A methionine on one helix of the bacterial enzyme precorrin-8X methylmutase was the most distinctive residue of the site studied here, lying where the third and fourth helices of a 92-residue minibinder converged on the target. All structures and binding effects described here were predicted by computation, and none was measured in an experiment.

The target sequence was: MHKISSVIDILKIAPRDIEAESFRIIERELTAQDHPVLTTLTQEEFAVVRRCIHATGDFAFADTMRFHPRAVTAGLTAIRAGKNILVDVNMAAAGISRGLLERFGGRVICRIGEPETADLARAENLTRSEAAFLRASQDNIGIVAIGNAPTALLQAMEMIRTGLFNPDLVIGVPVGFVNAVESKDILADKPYPHITALGRKGGTPVAVASVNALLRLA

The starting binder sequence was: PSKEDIEMGKELFDEFLEFLYKKGKNYSFNTLLKIFEKLFRMYISEELFNKIYDLMKEQIGVFFSAVNDDQSEEELLELLKQMRKWFFELVS

Structure prediction before any mutation:
């Protein structure tokens, strides 16, 4: 506390109420650019993109995010039905608004840290992320949200293909170079509801922001 | 990075988490990032700082993704606990 107080004084920082101001700034800057995102997305899709920009400080998500036509409807329906949300890392689970989700009866599930996940990964020669998703496949999952592990996204899509897993919405926004980009290109072409961010950008903040935007719309 | 450098980093991160708990909702992403950058550059080696900075941008982003008017104190504390666990594992 002592050292950080000195830094705040040096930087001459004053507190402000920031979320509402951030959204106004984001909209003003996109308007000034005459950015096509303001007219090509629905209001609900834009609410997702706006929260992703807010969470990352990165306007690139106005250009890179892609929505299946039924993505928002599928996500809202799953939340309202009380279905669960599966995430790939514990940080994502901690970031999702569990209080909002619990009002509809759902829970956030992340099995990456469970001992049984490690046991399954060793027994089946899987990554920890793959084993965690396999273990969660029957947990009444409405939304799966992946920001960290491209292997979790590939596993989710394979489980959907084979009929083991049937989420209403896949939010696949892993960050990275080759495997992440390829996994998102694959997801973007799927006929089932999805949200993704093409290119190298993504991450846990984008996955969490997307889910929380849907929760606030539900 | 030396033991002293790592222990300073952990101490600074606990200060930063306390700041996020008390005041974090009042600042923009870029302001929180500036505070983190200045705080850590003043007291830890450039070597350790360069290893954590890009990853810390993501952590501030998760904080912003999660923070909202409906967030309970319990939810905020669990998020900060996960951030602390992540940082301590990263630098150890």
């Amino acid at each position: 506390m002592h050292k950080i107080s000195s830094v705040i004084d040096i930087l001459k920082i004053a507190p402000r109420d920031i979320e509402a101001e951030s959204f106004r700034i984001i909209e003003r800057e996109l308007t000034a650019q005459d950015h096509p995102v303001l007219t090509t997305l629905t209001q609900e899709e834009f609410a997702v993109v706006r929260r992703c920009i807010h969470a990352t400080g990165d306007f690139a998500f106005a250009d890179t995010m892609r929505f299946h036509p039924r993505a928002v409807t599928a996500g809202l329906t799953a939340i309202r039905a009380g279905k669960n949300i599966l995430v790939d890392v514990n940080m994502a689970a901690a970031g999702i608004s569990r209080g909002l989700l619990e009002r509809f009866g759902g829970r956030v599930i992340c099995r990456i840290g469970e001992p049984e996940t490690a046991d399954l990964a060793r027994a089946e020669n899987l990554t920890r992320s793959e084993a965690a998703f396999l273990r969660a496949s029957q947990d009444n999952i409405g939304i799966v949200a992946i920001g960290n592990a491209p292997t979790a996204l590939l596993q989710a899509m394979e489980m959907i293909r084979t009929g083991l897993f049937n989420p209403d919405l896949v939010i696949g926004v892993p960050v990275g170079f080759v495997n992440a980009v390829e996994s998102k290109d694959i997801l973007a072409d799927k006929p089932y509801p999805h949200i993704t961010a093409l290119g190298r950008k993504g991450g846990t903040p984008v996955a969490v922001a997307s889910v929380n935007a849907l929760l606030r719309l539900a | 990075p030396s033991k002293e450098d790592i222990e300073m980093g952990k101490e600074l991160f606990d200060e930063f988490l306390e700041f996020l708990y008390k005041k974090g909702k009042n600042y923009s992403f870029n302001t929180l990032l500036k505070i983190f950058e200045k705080l850590f550059r003043m007291y830890i080696s450039e070597e350790l700082f360069n290893k954590i900075y890009d990853l810390m941008k993501e952590q501030i982003g998760v904080f912003f993704s999660a923070v909202n008017d409906d967030q309970s104190e319990e939810e905020l504390l669990e998020l900060l606990k996960q951030m602390r666990k992540w940082f301590f594992e990263l630098v150890s």

The binder's first two helices lay against the target's N-terminal segment, around K3, I4 and I13. Its third helix crossed target H54, T204 and P205, and its fourth covered that methionine, M91, and nearby A94. Each mutant was made from the best design so far, termed the working design, and compared with it.

The first mutant was E11->V/V62->S. Binder E11, in the first helix, had formed a salt bridge with target K3, while V62, in the third, had rested against target M91, T204 and P205. The mutant was predicted to be a far worse binder and was set aside. It could not be placed reliably on the target, so its contacts were unknown. A small polar serine may have filled the valine's largely nonpolar niche poorly, although the two replacements were not separated.

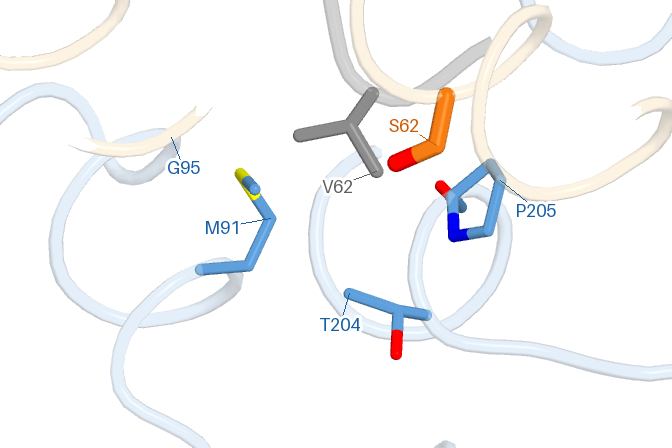
V62->S laid onto the earlier design's pose, with the old side chain gray, the new one orange, and target M91, G95, T204 and P205 blue. Throughout, dashed lines are the polar contacts of just the one model drawn; the text goes by what most predictions agree on, which may be fewer bonds.

In T31->Y/L79->Q, the second-helix threonine had touched target I13 and the fourth-helix leucine target A94. Against the working design, this mutant lost on predicted affinity. Y31 still met I13, but Q79 only grazed target A94 and G95. Binder Q82 and M83 lost contact with target M91 and binder E11 lost its salt bridge, although binder E58 gained contacts with target M91 and T204. A loosened fourth helix was a plausible cause, but the bulky tyrosine may have contributed.

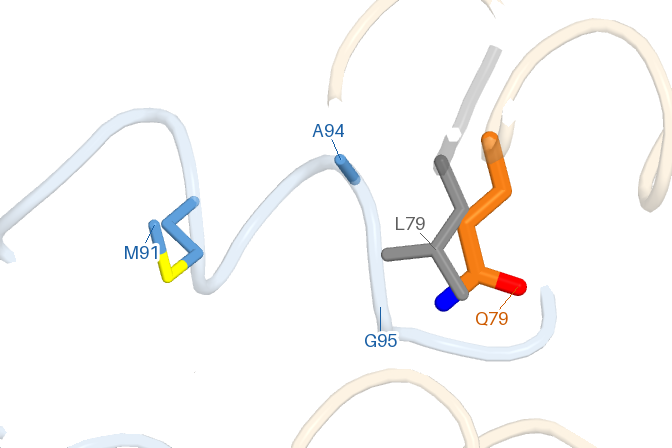
L79->Q with target M91, A94 and G95.

E15->W/V62->I altered a first-helix glutamate that had touched target M1 and hydrogen-bonded to the backbone of K3 and I4, along with the valine facing target M91, T204 and P205. The computed verdict was strongly destabilizing for binding. No dependable arrangement of the complex emerged. Isoleucine's extra carbon may have crowded a close-fitting niche, or tryptophan may have been too large to sit beside the target's N-terminus.

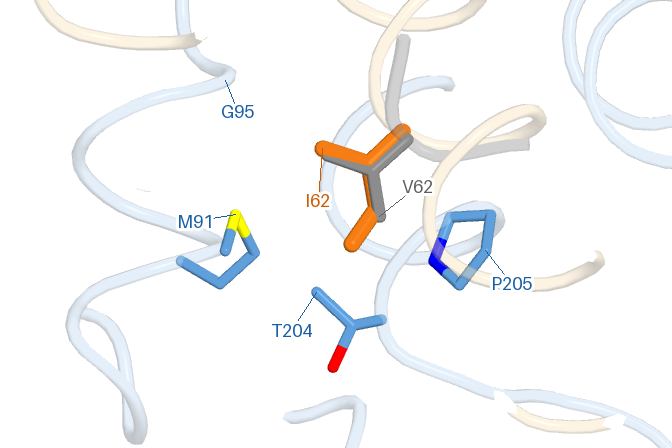
V62->I with target M91, G95, T204 and P205.

F64->W/L79->P changed a third-helix phenylalanine that had leaned on target H54 and the leucine over target A94. When evaluated, the pair was predicted to hurt binding severely, and the starting sequence remained the working design. The modelled complex was too uncertain to yield contacts. Proline, lacking a backbone amide hydrogen, could have disrupted the fourth helix, and tryptophan could have lacked room beside H54.

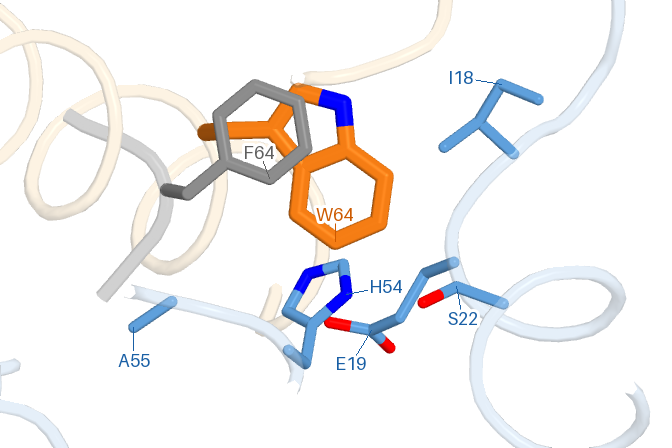
F64->W laid onto the earlier design's pose, with target I18, E19, S22, H54 and A55.

In M42->Y/S65->A, the second-helix methionine had touched target I10. The third-helix serine had lain against target P205, V208 and A209, hydrogen-bonding to the backbone of P205. This mutant was predicted to be a better binder and became the working design. Y42 found no consistent partner, whereas A65 kept the serine's packing and its backbone hydrogen bond to target N212. Alanine favors helices and may have suited this nonpolar patch better than a hydroxyl did, though neither replacement was tested alone.

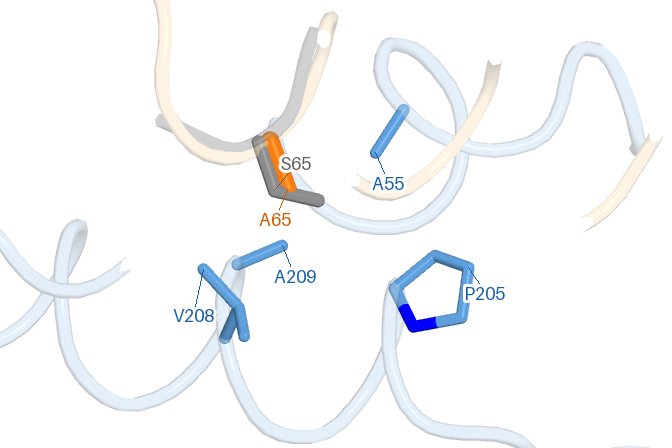
S65->A with target A55, P205, V208 and A209.

The single replacement F64->V removed a ring that, in the working design, had contacted target I18, H54 and A55. The mutant won on predicted affinity by a large margin and was carried forward. V64 retained H54 and A55 but not I18, and binder F29 now also reached target A55. Because valine is smaller, the gain suggested that the ring had been too bulky for the binder to settle closely, a reading consistent with the earlier tryptophan mutant.

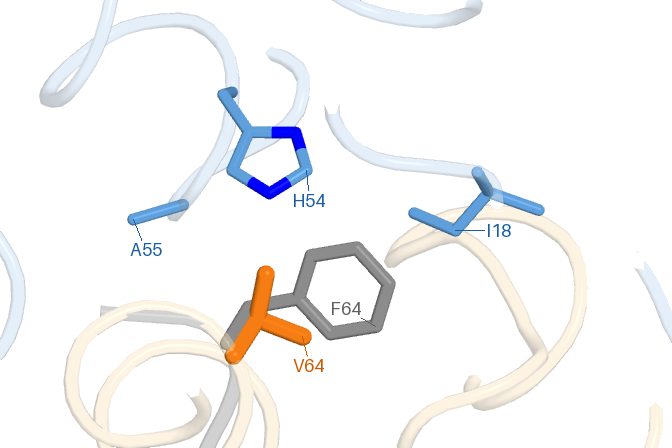
F64->V with target I18, H54 and A55.

D70->F/W86->E replaced an aspartate in the loop after the third helix, which had touched target L100, and a fourth-helix tryptophan resting on target M91. The modelled effect was stabilizing for binding, and both replacements entered the working design. F70 lay against target G95, and E86 still touched M91. Binder N68 moved from target R216 to E19, while binder E58 exchanged its hydrogen bond to the backbone of target T204 for one to the side chain. Glycine leaves a helix surface open to a flat ring, which may explain the gain, but the share of each replacement was unresolved.

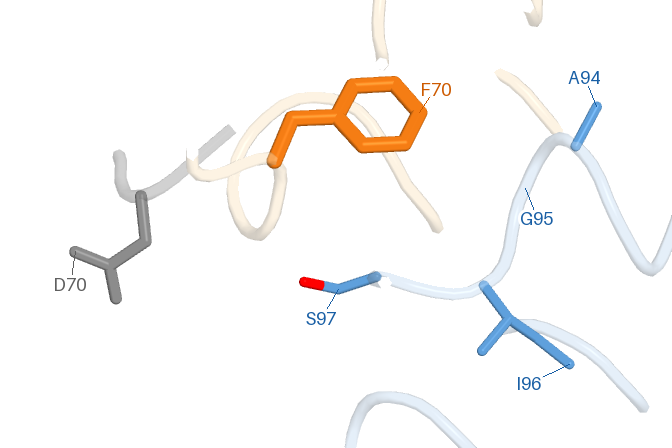
D70->F with the old binder laid onto the new pose, beside target A94, G95, I96 and S97.

A66->S added a hydroxyl to a third-helix alanine that had sat against target G95. It was predicted neither to help nor to hurt binding and was not kept. S66 preserved the contact and formed a hydrogen bond to the glycine's backbone. That bond probably did no more than repay the cost of taking the hydroxyl out of water.

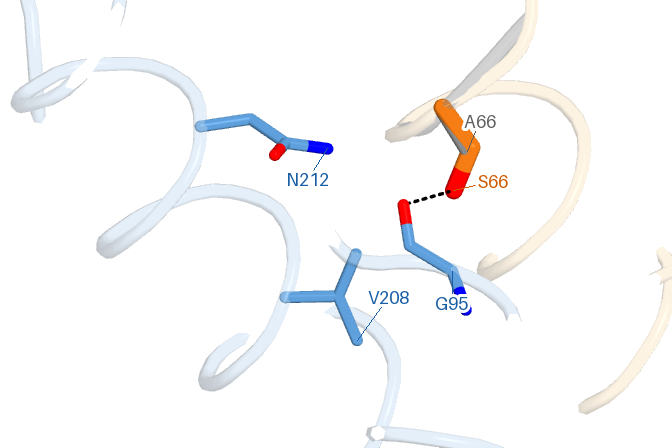
A66->S with target G95, V208 and N212.

E15->K reversed the charge of the glutamate that had touched target K3 and hydrogen-bonded to the backbone of K3 and I4. The prediction was a neutral change, and the working design stood. K15 only brushed target I4, and binder M8, E11 and L12 lost their contacts with K3. Meanwhile, binder Y43 reached target H2 and the backbone of binder A65 bonded to target R51. Either these gains offset the losses, or the contacts around K3 had contributed little.

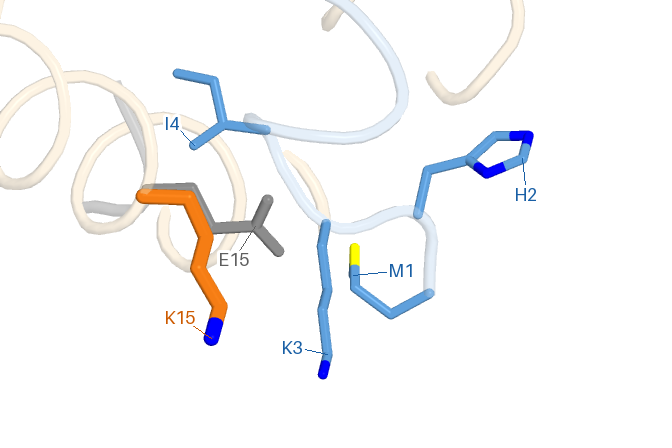
E15->K with target M1, H2, K3 and I4.

E58->T/Q59->I altered neighbors in the third helix. The glutamate had hydrogen-bonded to target T204 and lain against T204 and P205, and the glutamine had touched target M91. This mutant tied with the working design on predicted affinity and was not adopted. The shorter T58 scarcely reached its partners, I59 stayed on M91, and binder K38 lost target L11. The hydrogen bond appeared dispensable, unless better nonpolar packing by isoleucine had concealed its loss.

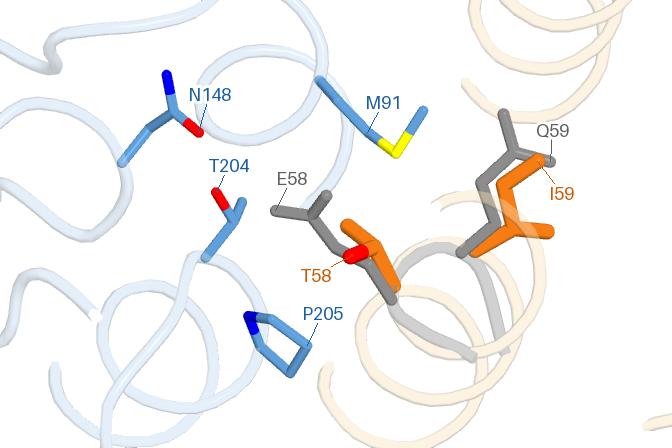
E58->T/Q59->I with target M91, N148, T204 and P205.

M8->E/T31->E placed acidic side chains where a first-helix methionine had touched target K3 and the threonine had touched target I13. The computed verdict was neutral for binding, and neither was retained. E8 formed a salt bridge with K3, while E31 kept I13 and paired with target R16. Binder N26 and A65 gained hydrogen bonds, but binder E11 and L12 lost K3, and binder K38 lost target L11. One salt bridge had thus displaced another, and the pair at R16 may have earned little in competition with water.

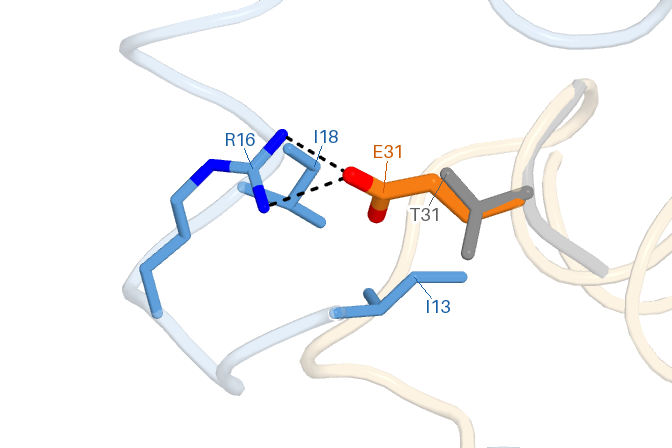
T31->E with target I13, R16 and I18.

Y43->F removed the hydroxyl from a second-helix tyrosine that had rested against target K3. On evaluation it neither helped nor hurt modelled binding, so the tyrosine stayed. F43 made the same contact, suggesting that the ring alone was sufficient there.

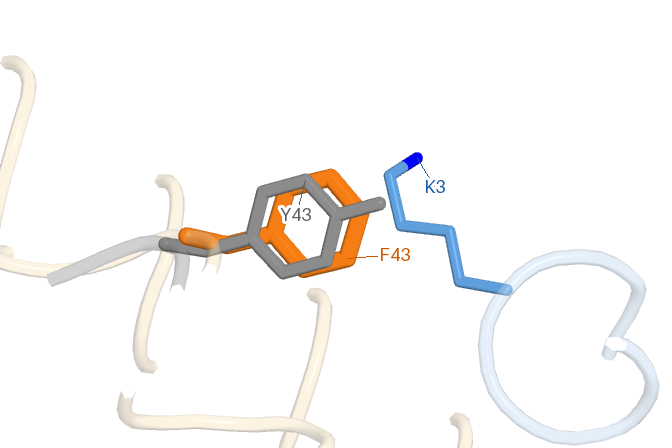
Y43->F with target K3.

E86->P replaced the fourth-helix glutamate that had touched target M91. The change was expected to be neutral and was not carried forward. P86 had no persistent contact with the target. Binder E58 and Q82 lost packing against target T204 and N90, respectively, while binder E15 and A65 gained hydrogen bonds to target M1 and R51. Position 86 seemed to contribute little directly, and its place near the binder's C-terminus may have made proline tolerable.

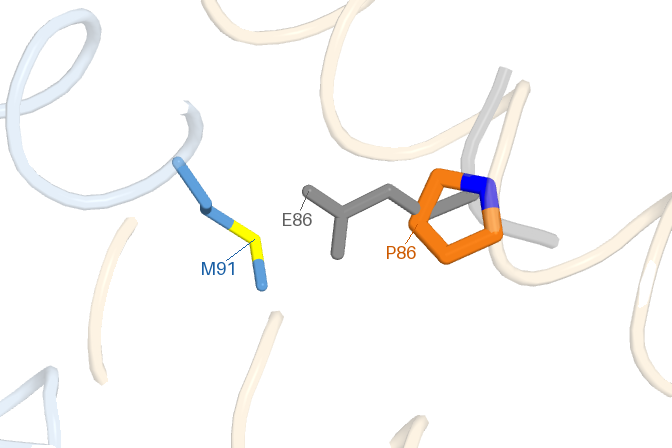
E86->P with target M91.

M8->E/E15->D changed the methionine beside target K3 and shortened the glutamate that had bonded to the backbone of target K3 and I4. Predicted affinity was level with that of the working design, which was retained. E8 again paired with K3 as binder E11 and L12 lost it, and D15 bonded instead to the backbone of target M1. The target's N-terminus appeared to accept several polar arrangements about equally well.

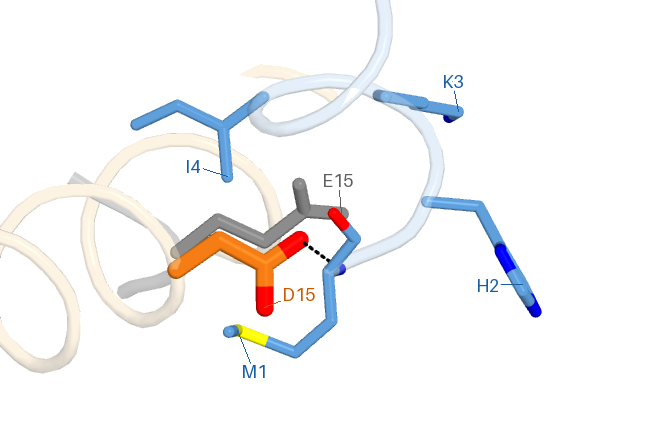
E15->D with target M1, H2, K3 and I4.

N26->K replaced an asparagine at the end of the first helix that had lain against target P15. It was computed to be neutral for binding and was not adopted. K26 kept that contact and made a backbone-to-backbone hydrogen bond with target R16. Asparagine had made the same bond in the starting design, so the lysine side chain probably added little.

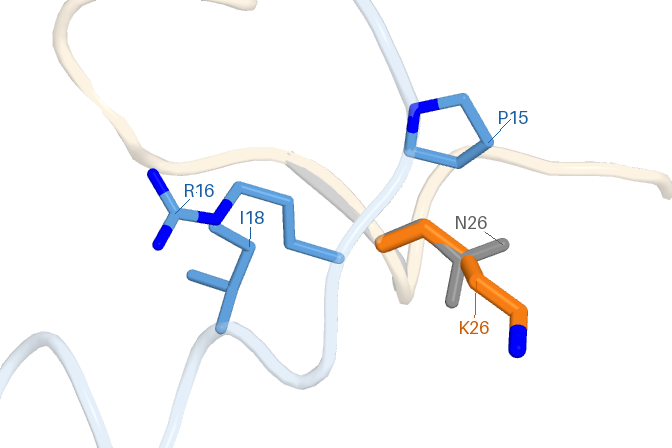
N26->K with target P15, R16 and I18.

The best design overall therefore carried M42->Y/F64->V/S65->A/D70->F/W86->E. It was predicted to bind far better than the starting design, and its interface was modelled with confidence.

Its sequence was: PSKEDIEMGKELFDEFLEFLYKKGKNYSFNTLLKIFEKLFRYYISEELFNKIYDLMKEQIGVFVAAVNDFQSEEELLELLKQMRKEFFELVS

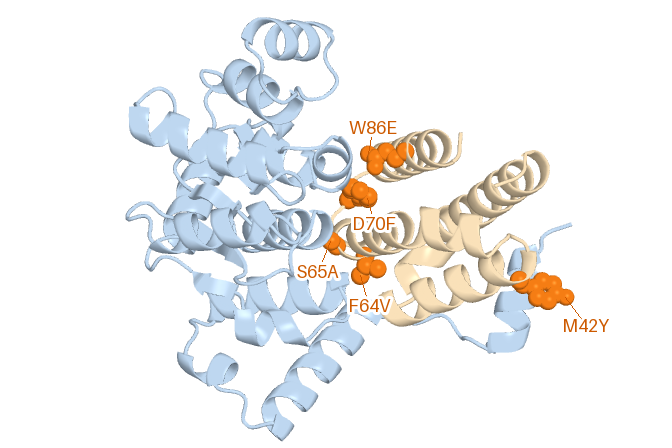
The whole final complex, with the target pale blue, the binder pale orange, and the side chains that differ from the start as orange spheres.

Taken together, the predictions favored compact nonpolar side chains along the binder's third helix. The clearest case was valine at position 64, against target H54 and A55, the only gain traced to a single replacement. Alanine at 65, against target V208 and A209, and phenylalanine at 70, over target G95, each belonged to a favored pair. Valine at 62, between target M91, T204 and P205, and leucine at 79, on target A94, seemed best preserved, since every mutant that altered them lost predicted affinity, though always alongside another replacement. Binder F19, I35 and L39 covered the nonpolar face of the target's N-terminal segment but were never varied.

The predictions were largely indifferent to the replacements tried at binder positions 8, 26, 43, 58, 59 and 66, to lysine or aspartate at 15, and to proline at 86, and new salt bridges or hydrogen bonds at these sites brought no net benefit. They argued against large aromatic rings at 64 and, less certainly, against serine or isoleucine at 62 and glutamine or proline at 79. Valine at 11, tryptophan at 15 and tyrosine at 31 also remained suspect, having appeared only in disfavored pairs.